Q: What is the target?

A: It is integration host factor from a Pseudonocardiales bacterium, possibly just one domain of the protein.

Q: Here are the starting sequences.

Target: MALPTLTPQQRQDALRKAAAARTARKQLCAAIARGELTIPEVLDRATTDSMVAKTRVTQLLKSVPGYGEVKVTALMEQTGIAPSRRAGGLGERQRRALCDALR

Nanobody binder: QVQLAETGGGLVQPGGARTLSCAASESVSRAKFIGWYRQAPGKPRELVAEILGRDVRTYGDSLKGRFTISRDNAANTVNLQMNNLAPEDTALYYCNAGYRFGGVLRNYWGQGTQVTVSS

Modelled complex:
């Protein structure tokens, strides 16, 4: 039994949705870079906001002023968070450890 | 204390449109996040749309581009434009906002406004 094939309109809608999500994620990172949103504030939204939940923790951290690859890698190791972890996949203890380390 | 008041709910026919408005007692431009959730009977509350910070607009996965969130600083409201409504959109719609006071982020909810799409 074959799965239904997406119509051209359905495929285009999916592409627009994906593009909109990428734009929102880019804007989220820019807001972090400008100091408008902090990592703890962003992680709070990951419990209910799917766009935030699907964002890699490393991508969020690299947006923090002064945080490049070396600092982000060290922070992920210090907190025991896998390099591929997305914001929505953090446990409460990991989230707290990360927020504490960023104080 | 921040008070949030939803308006614009009611009965609507399938395919119809409706705008919900959330009026806040605190400036909506100061919110760290502000937006809309909905809860249908027997279902968990889900995000419909929110604005993070100044202009990061995000939407729930199930909306298929039918809903638009906007902030009106002059009216001090956050509005949800809902188009092409279907029975599955029937729910209690809540305004939610977070404000930081004295270094503490406080989370606020409105009482909700019912949207009912006739089947």
């Amino acid at each position: 039994m074959a799965l239904p094939t997406l119509t051209p309109q359905q495929r285009q809608d999916a592409l627009r949705k994906a593009a909109a999500a990428r734009t929102a994620r880019k804007q989220l990172c820019a807001a972090i870079a400008r100091g408008e949103l902090t990592i703890p504030e962003v992680l709070d939204r990951a419990t209910t906001d799917s766009m935030v939940a699907k964002t890699r923790v490393t991508q969020l951290l690299k947006s923090v002023p002064g945080y490049g690859e070396v600092k982000v890698t060290a922070l992920m190791e210090q907190t025991g968070i896998a390099p591929s972890r997305r914001a929505g996949g953090l446990g409460e203890r990991q989230r707290r450890a990360l927020c504490d380390a960023l104080r | 204390q921040v008070q949030l008041a939803e308006t614009g709910g009611g009965l609507v026919q399938p395919g119809g449109a409706r705008t919900l408005s959330c009026a806040a007692s605190e400036s909506v431009s100061r919110a760290k996040f502000i937006g809309w959730y909905r809860q249908a009977p027997g279902k968990p509350r889900e995000l419909v749309a929110e604005i993070l910070g100044r202009d990061v607009r995000t939407y729930g996965d199930s909306l298929k581009g039918r809903f638009t969130i906007s902030r009106d600083n002059a009216a001090n409201t956050v509005n949800l434009q809902m188009n092409n409504l279907a029975p599955e959109d029937t729910a209690l719609y809540y305004c939610n906002a977070g404000y930081r006071f004295g270094g503490v982020l406080r989370n606020y909810w409105g009482q909700g406004t019912q949207v009912t799409v006739s089947s």

Where is the site?

A: It spans target helices and loops, with charged residues such as Arg34, Glu36, Glu41, Arg45 and Asp49 alongside the nonpolar Leu28 and Met51. Numbering runs sequentially along each chain, not by an antibody scheme. The structures are computed, and every effect comes from a model's rating of the interface, not from measurement. Each variant is compared with the reference, the best design so far.

Q: What does V56R do in the binder's CDR2 loop?

A: It is predicted to weaken binding greatly. Val56 rests against the target's Gln27 and Leu28, whereas the variant has no reliable docking. A long, charged side chain probably suits this contact poorly.

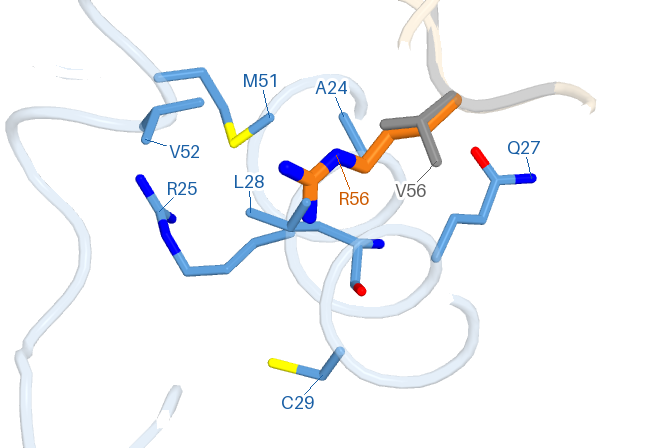
V56R overlaid on the reference pose near Gln27 and Leu28, with the old side chain gray, the new one orange and target residues blue. Each close-up shows one of several predicted models, with close polar atoms joined by dashes; a bond that most other predictions lack is treated as absent in the text.

Q: And T58L, in the same loop?

A: Predicted affinity falls sharply. Thr58 hydrogen-bonds to the target's Asp49 and packs against it and Met51. Leucine is larger and lacks the hydroxyl, which may be why the model cannot place this variant confidently.

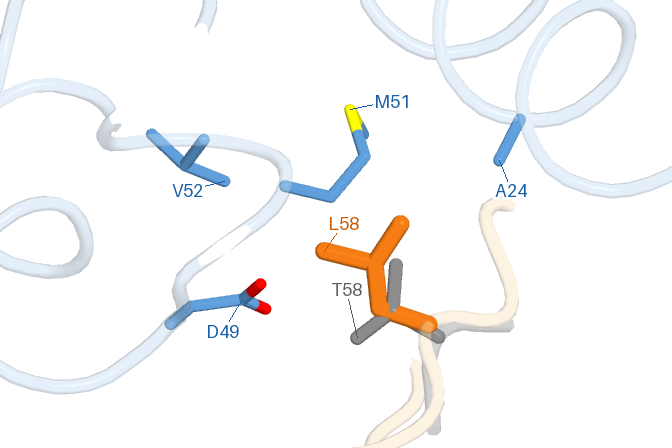
T58L beside target Asp49 and Met51.

Q: What about R57K, between those positions?

A: Predicted affinity rises. Arginine and lysine both only graze the target's Ala24, and both are positive, so the contacts do not explain the gain. This variant becomes the reference.

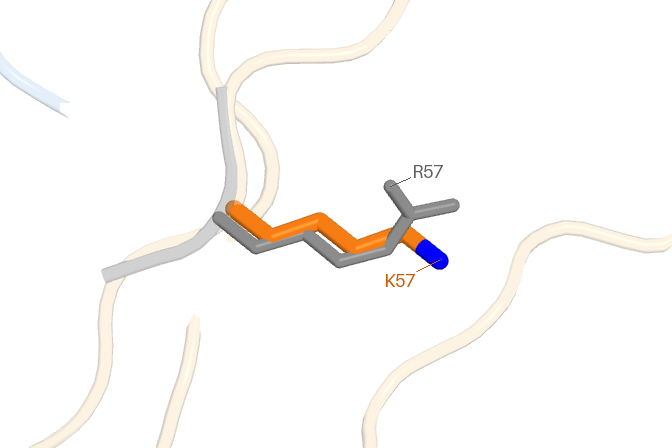
R57K, with no target residue near enough to draw.

Q: How does D55T fare in CDR2?

A: It is predicted to weaken binding severely. Asp55 lies near the target's like-charged Glu36, so removing its charge might seem helpful, yet no dependable pose emerges. The aspartate may support the loop's shape or complement the target's nearby Arg34.

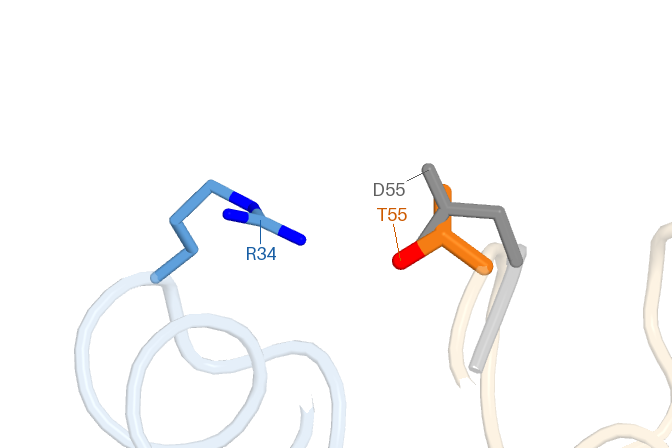
D55T overlaid on the reference pose beside target Arg34.

Q: Does T58N change things?

A: Predicted affinity drops steeply, and the binder's placement becomes uncertain. Asparagine could in principle hydrogen-bond to the target's Asp49, but it lacks threonine's compact, branched shape. Polarity alone seems insufficient here.

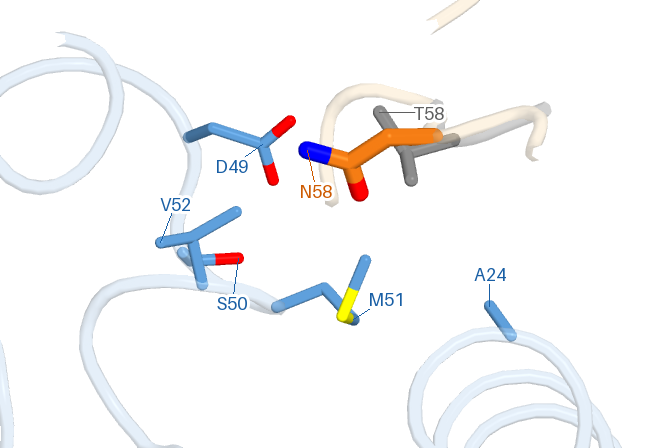
T58N overlaid on the reference pose near target Asp49 and Met51.

Q: What happens with E50R, at the base of CDR2?

A: The edit is predicted to weaken binding greatly. Glu50 forms a salt bridge with the target's Arg45 while sitting near its Asp49. Arginine reverses this, pairing with Asp49, hydrogen-bonding to the target's Thr48 and crowding the like-charged Arg45. The binder's Tyr37 loses its hydrogen bonds to Arg45 and Thr48, suggesting that the long side chain disrupts its neighbours.

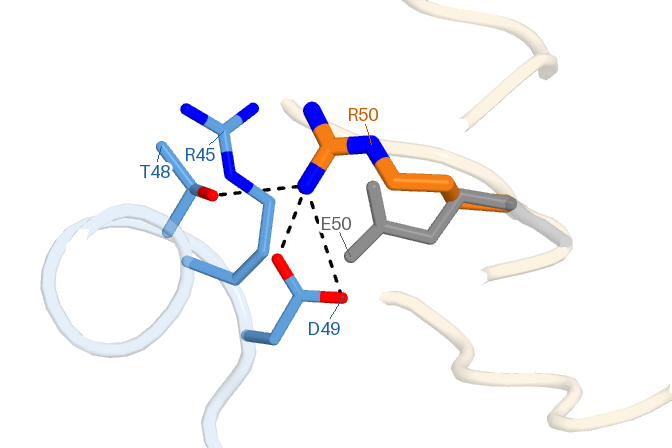
E50R among target Arg45, Thr48 and Asp49.

Q: What about F33Q, in CDR1?

A: Predicted affinity falls. Glutamine lies against the target's Arg45, as Phe33 does, but the binder's Asn96 loses its hydrogen bond to Arg45, and its Tyr37 stops packing on the target's Thr48. New CDR2 contacts do not compensate. An aromatic face may hold the arginine in place better.

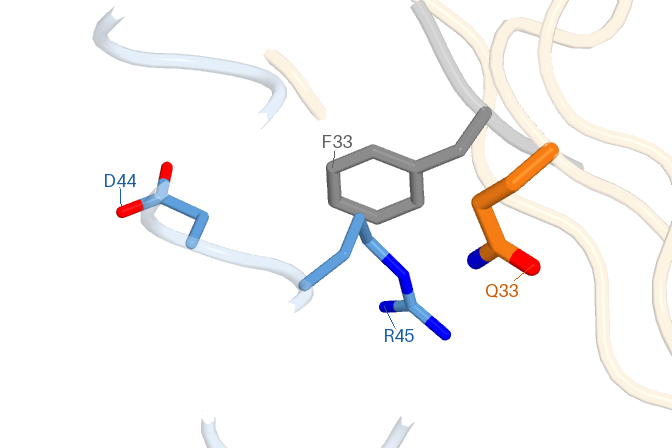
F33Q beside target Asp44 and Arg45.

Q: And F33E?

A: Here predicted affinity falls a long way, with no trustworthy pose. Glutamate might pair with the target's Arg45, but it gives up the ring and brings negative charge near the target's Glu41 and Asp44. Either could be costly.

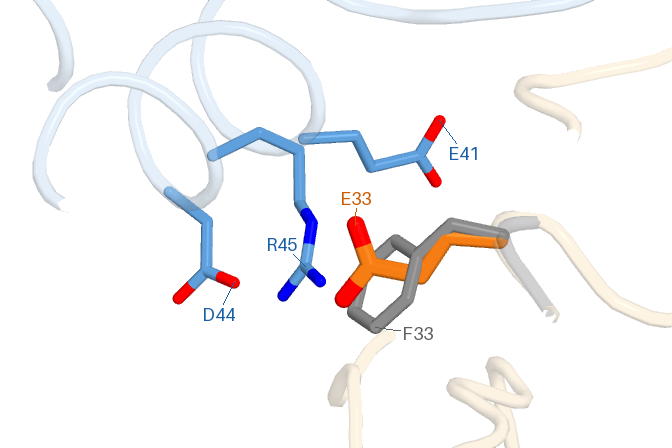
F33E overlaid on the reference pose near target Glu41, Asp44 and Arg45.

Q: What does G102R do in CDR3?

A: Predicted affinity is essentially unchanged. Neither glycine nor arginine makes lasting contact with the target, so the added charge apparently finds no partner. The reference keeps Gly102.

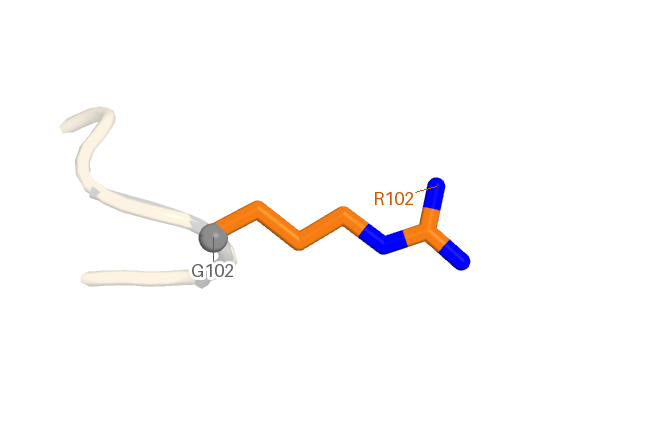
G102R, with no target residue near enough to draw.

Q: How does E50Y compare?

A: It is predicted to weaken binding. Tyrosine gives up the salt bridge, instead packing on the target's Arg45 and Asp49 and hydrogen-bonding to the latter. The binder's Leu52 gains contacts, but its framework residues Tyr37 and Leu47 lose their packing on the target's Thr48 and Asp49, respectively. As with arginine, bulk may be the problem.

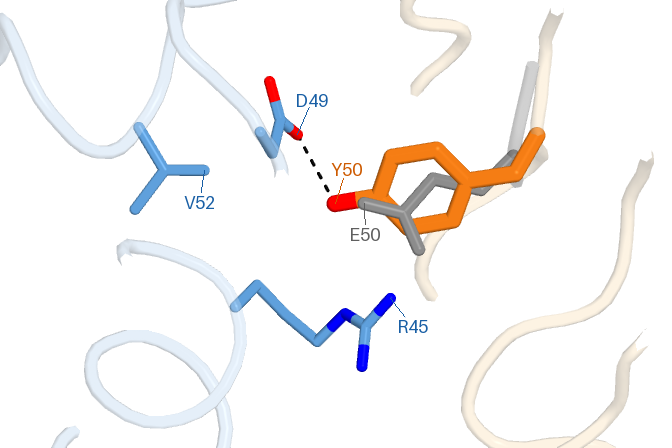
E50Y near target Arg45, Asp49 and Val52.

Q: What about T58V?

A: Predicted affinity falls. Valine matches threonine's shape and keeps the packing on the target's Asp49 and Met51, but cannot hydrogen-bond to Asp49. The binder's Asn96 also loses its bond to the target's Arg45. Since leucine and asparagine fare worse still, both shape and hydroxyl appear to matter.

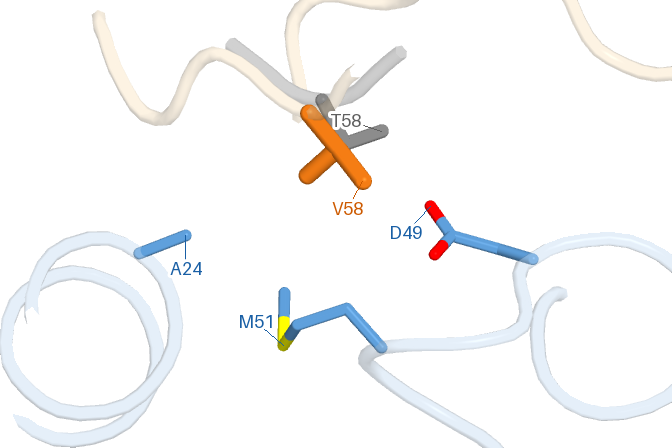
T58V beside target Asp49 and Met51.

Q: And R106Q, in CDR3?

A: This edit is predicted to strengthen binding. Neither side chain touches the target consistently, so the contacts offer no explanation, though an indirect effect on loop shape or overall charge is possible. The reference now carries R57K and R106Q.

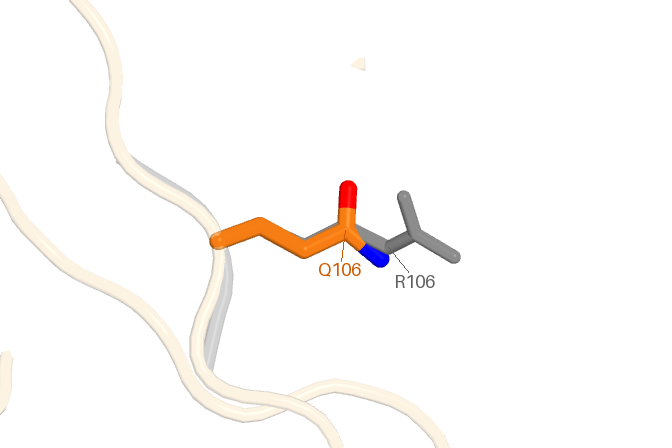
R106Q, with no target residue near enough to draw.

Q: What does E50S do?

A: Predicted affinity stays about level. Serine makes no stable target contact, giving up both the salt bridge to Arg45 and the repulsion from Asp49, which may offset each other. With arginine and tyrosine both unfavorable, avoiding bulk seems more important here than keeping the charge. The reference retains Glu50.

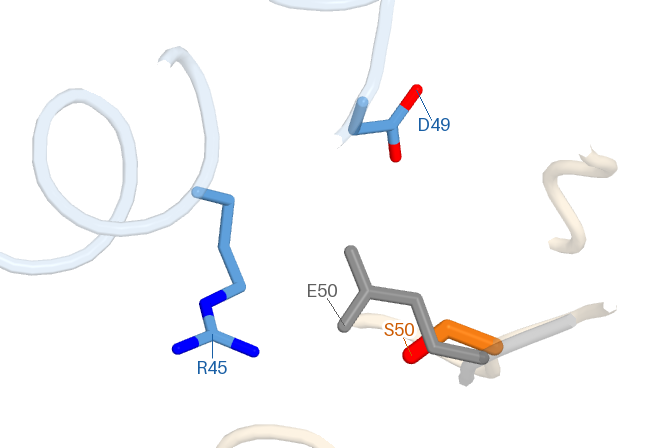
E50S near target Arg45 and Asp49.

Q: How does R54T fare in CDR2?

A: It is predicted to weaken binding. Arg54 packs against the target's Glu36, while threonine hydrogen-bonds to that residue, including through the backbone. Elsewhere, the binder's Leu105 loses contact with the target's Glu41. The new bonds apparently cannot replace a long, positive side chain beside an acidic one.

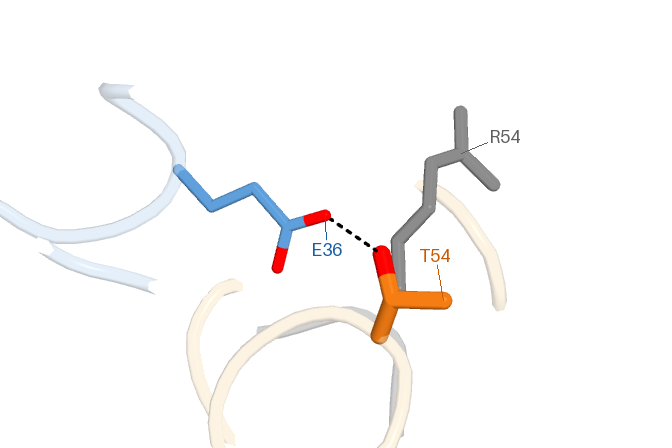
R54T beside target Glu36.

Q: What about F33Y?

A: Predicted affinity drops sharply, and the model finds no convincing arrangement. Tyrosine keeps the ring that meets the target's Arg45 and adds only a hydroxyl. Taken with glutamine and glutamate, this suggests a snug spot that prefers a wholly nonpolar side chain.

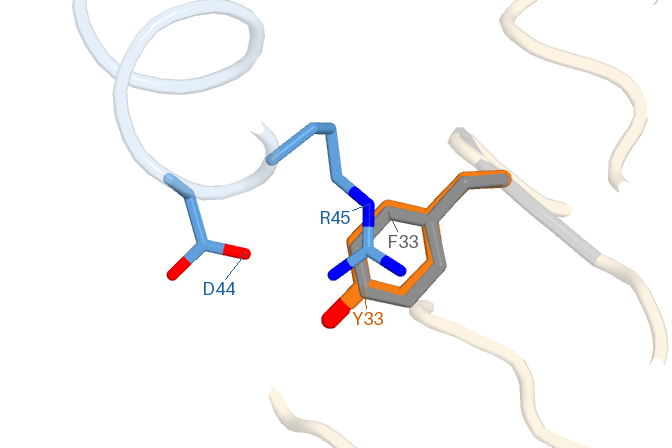
F33Y overlaid on the reference pose near target Asp44 and Arg45.

Q: And D55A?

A: The edit is predicted to weaken binding greatly. In the current reference, Asp55 forms a salt bridge with the target's Arg34. Alanine cannot do so, and the docking becomes unreliable. That pairing may outweigh the repulsion from the target's Glu36.

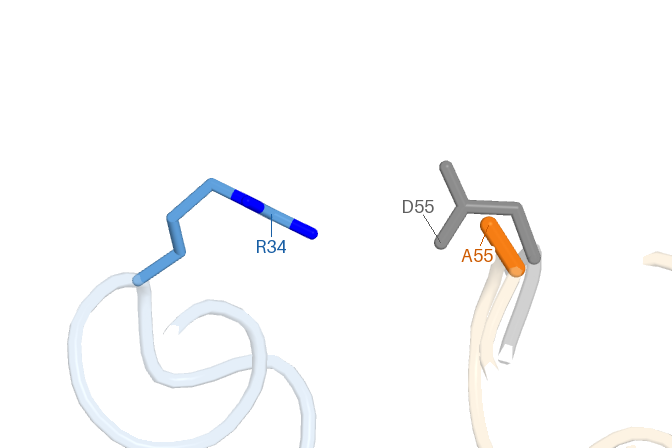
D55A overlaid on the reference pose beside target Arg34.

Q: What happens with R54F?

A: Predicted affinity falls steeply, leaving no well-defined pose. Phenylalanine puts a rigid, nonpolar ring where arginine meets the target's Glu36. It offers neither arginine's charge nor threonine's hydroxyl, which may explain why it does worse than both.

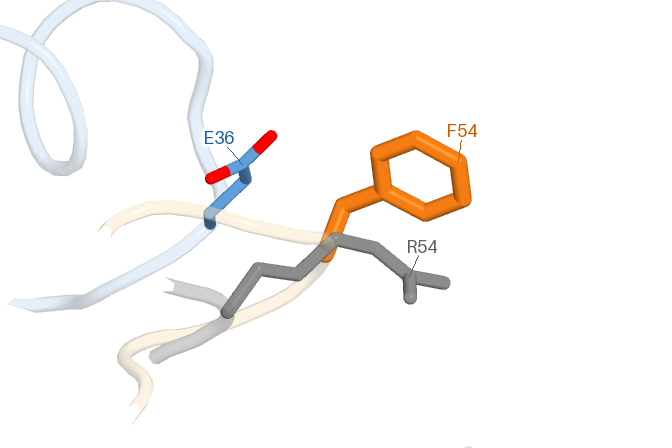
R54F beside target Glu36.

Q: How about D55Q?

A: It is predicted to weaken binding severely, and the pose is uncertain. Glutamine is polar but cannot form a salt bridge with the target's Arg34. Threonine, alanine and glutamine differ in size yet share this outcome, pointing to aspartate's charge or its particular geometry.

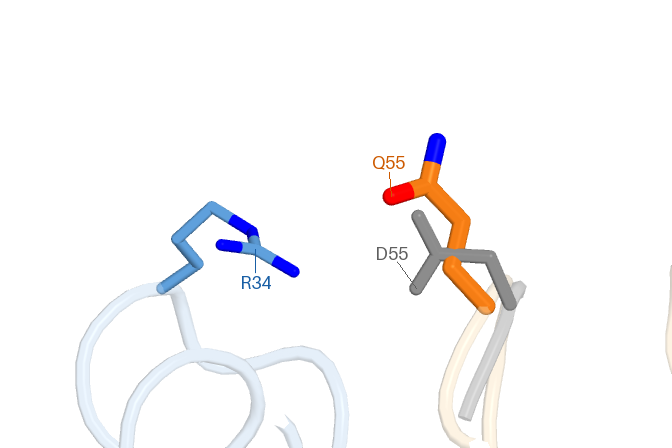
D55Q beside target Arg34.

Q: What does G53W do in CDR2?

A: Predicted affinity plunges. Gly53 just brushes the target's Leu37, and with tryptophan the binder has no credible placement. There may be no room for the large ring, or the loop may need glycine's backbone flexibility.

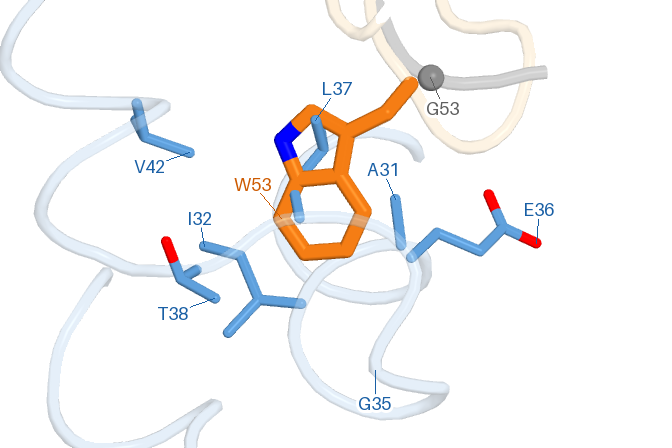
G53W overlaid on the reference pose near target Ala31, Glu36 and Leu37.

Q: Which design is best overall?

A: The one carrying R57K and R106Q. Its modelled interface is confident, and its predicted affinity is far above the start's, although neither edit adds a direct contact of its own.

Final sequence: QVQLAETGGGLVQPGGARTLSCAASESVSRAKFIGWYRQAPGKPRELVAEILGRDVKTYGDSLKGRFTISRDNAANTVNLQMNNLAPEDTALYYCNAGYRFGGVLQNYWGQGTQVTVSS

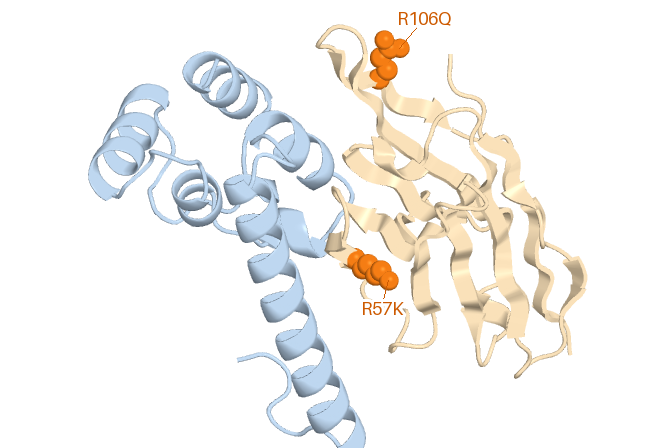
The final complex, with the target pale blue, the binder pale orange and the side chains changed by R57K and R106Q as orange spheres.

Q: What does this target want from a binder?

A: The predictions favor a nonpolar ring, Phe33, against the target's Arg45, and a closely fitting CDR2. That means tiny Gly53, positive Arg54 beside the target's Glu36, acidic Asp55 opposite its Arg34, compact Val56 on its Gln27 and Leu28, and Thr58 offering both shape and a hydroxyl at its Asp49 and Met51. Binder position 50 accepts glutamate or serine, while the more peripheral 57 and 106 favor lysine and glutamine over arginine.

The binder's Lys32 and Arg100 also pair with the target's Glu41, its Tyr37 and Asn96 bond to the target's Arg45, and its Asp61 pairs with the target's Lys17, though no edit tests these positions.

The predictions disfavor bulk at binder positions 50, 53, 56 and 58, polar groups at 33, and neutral replacements at 54 or 55.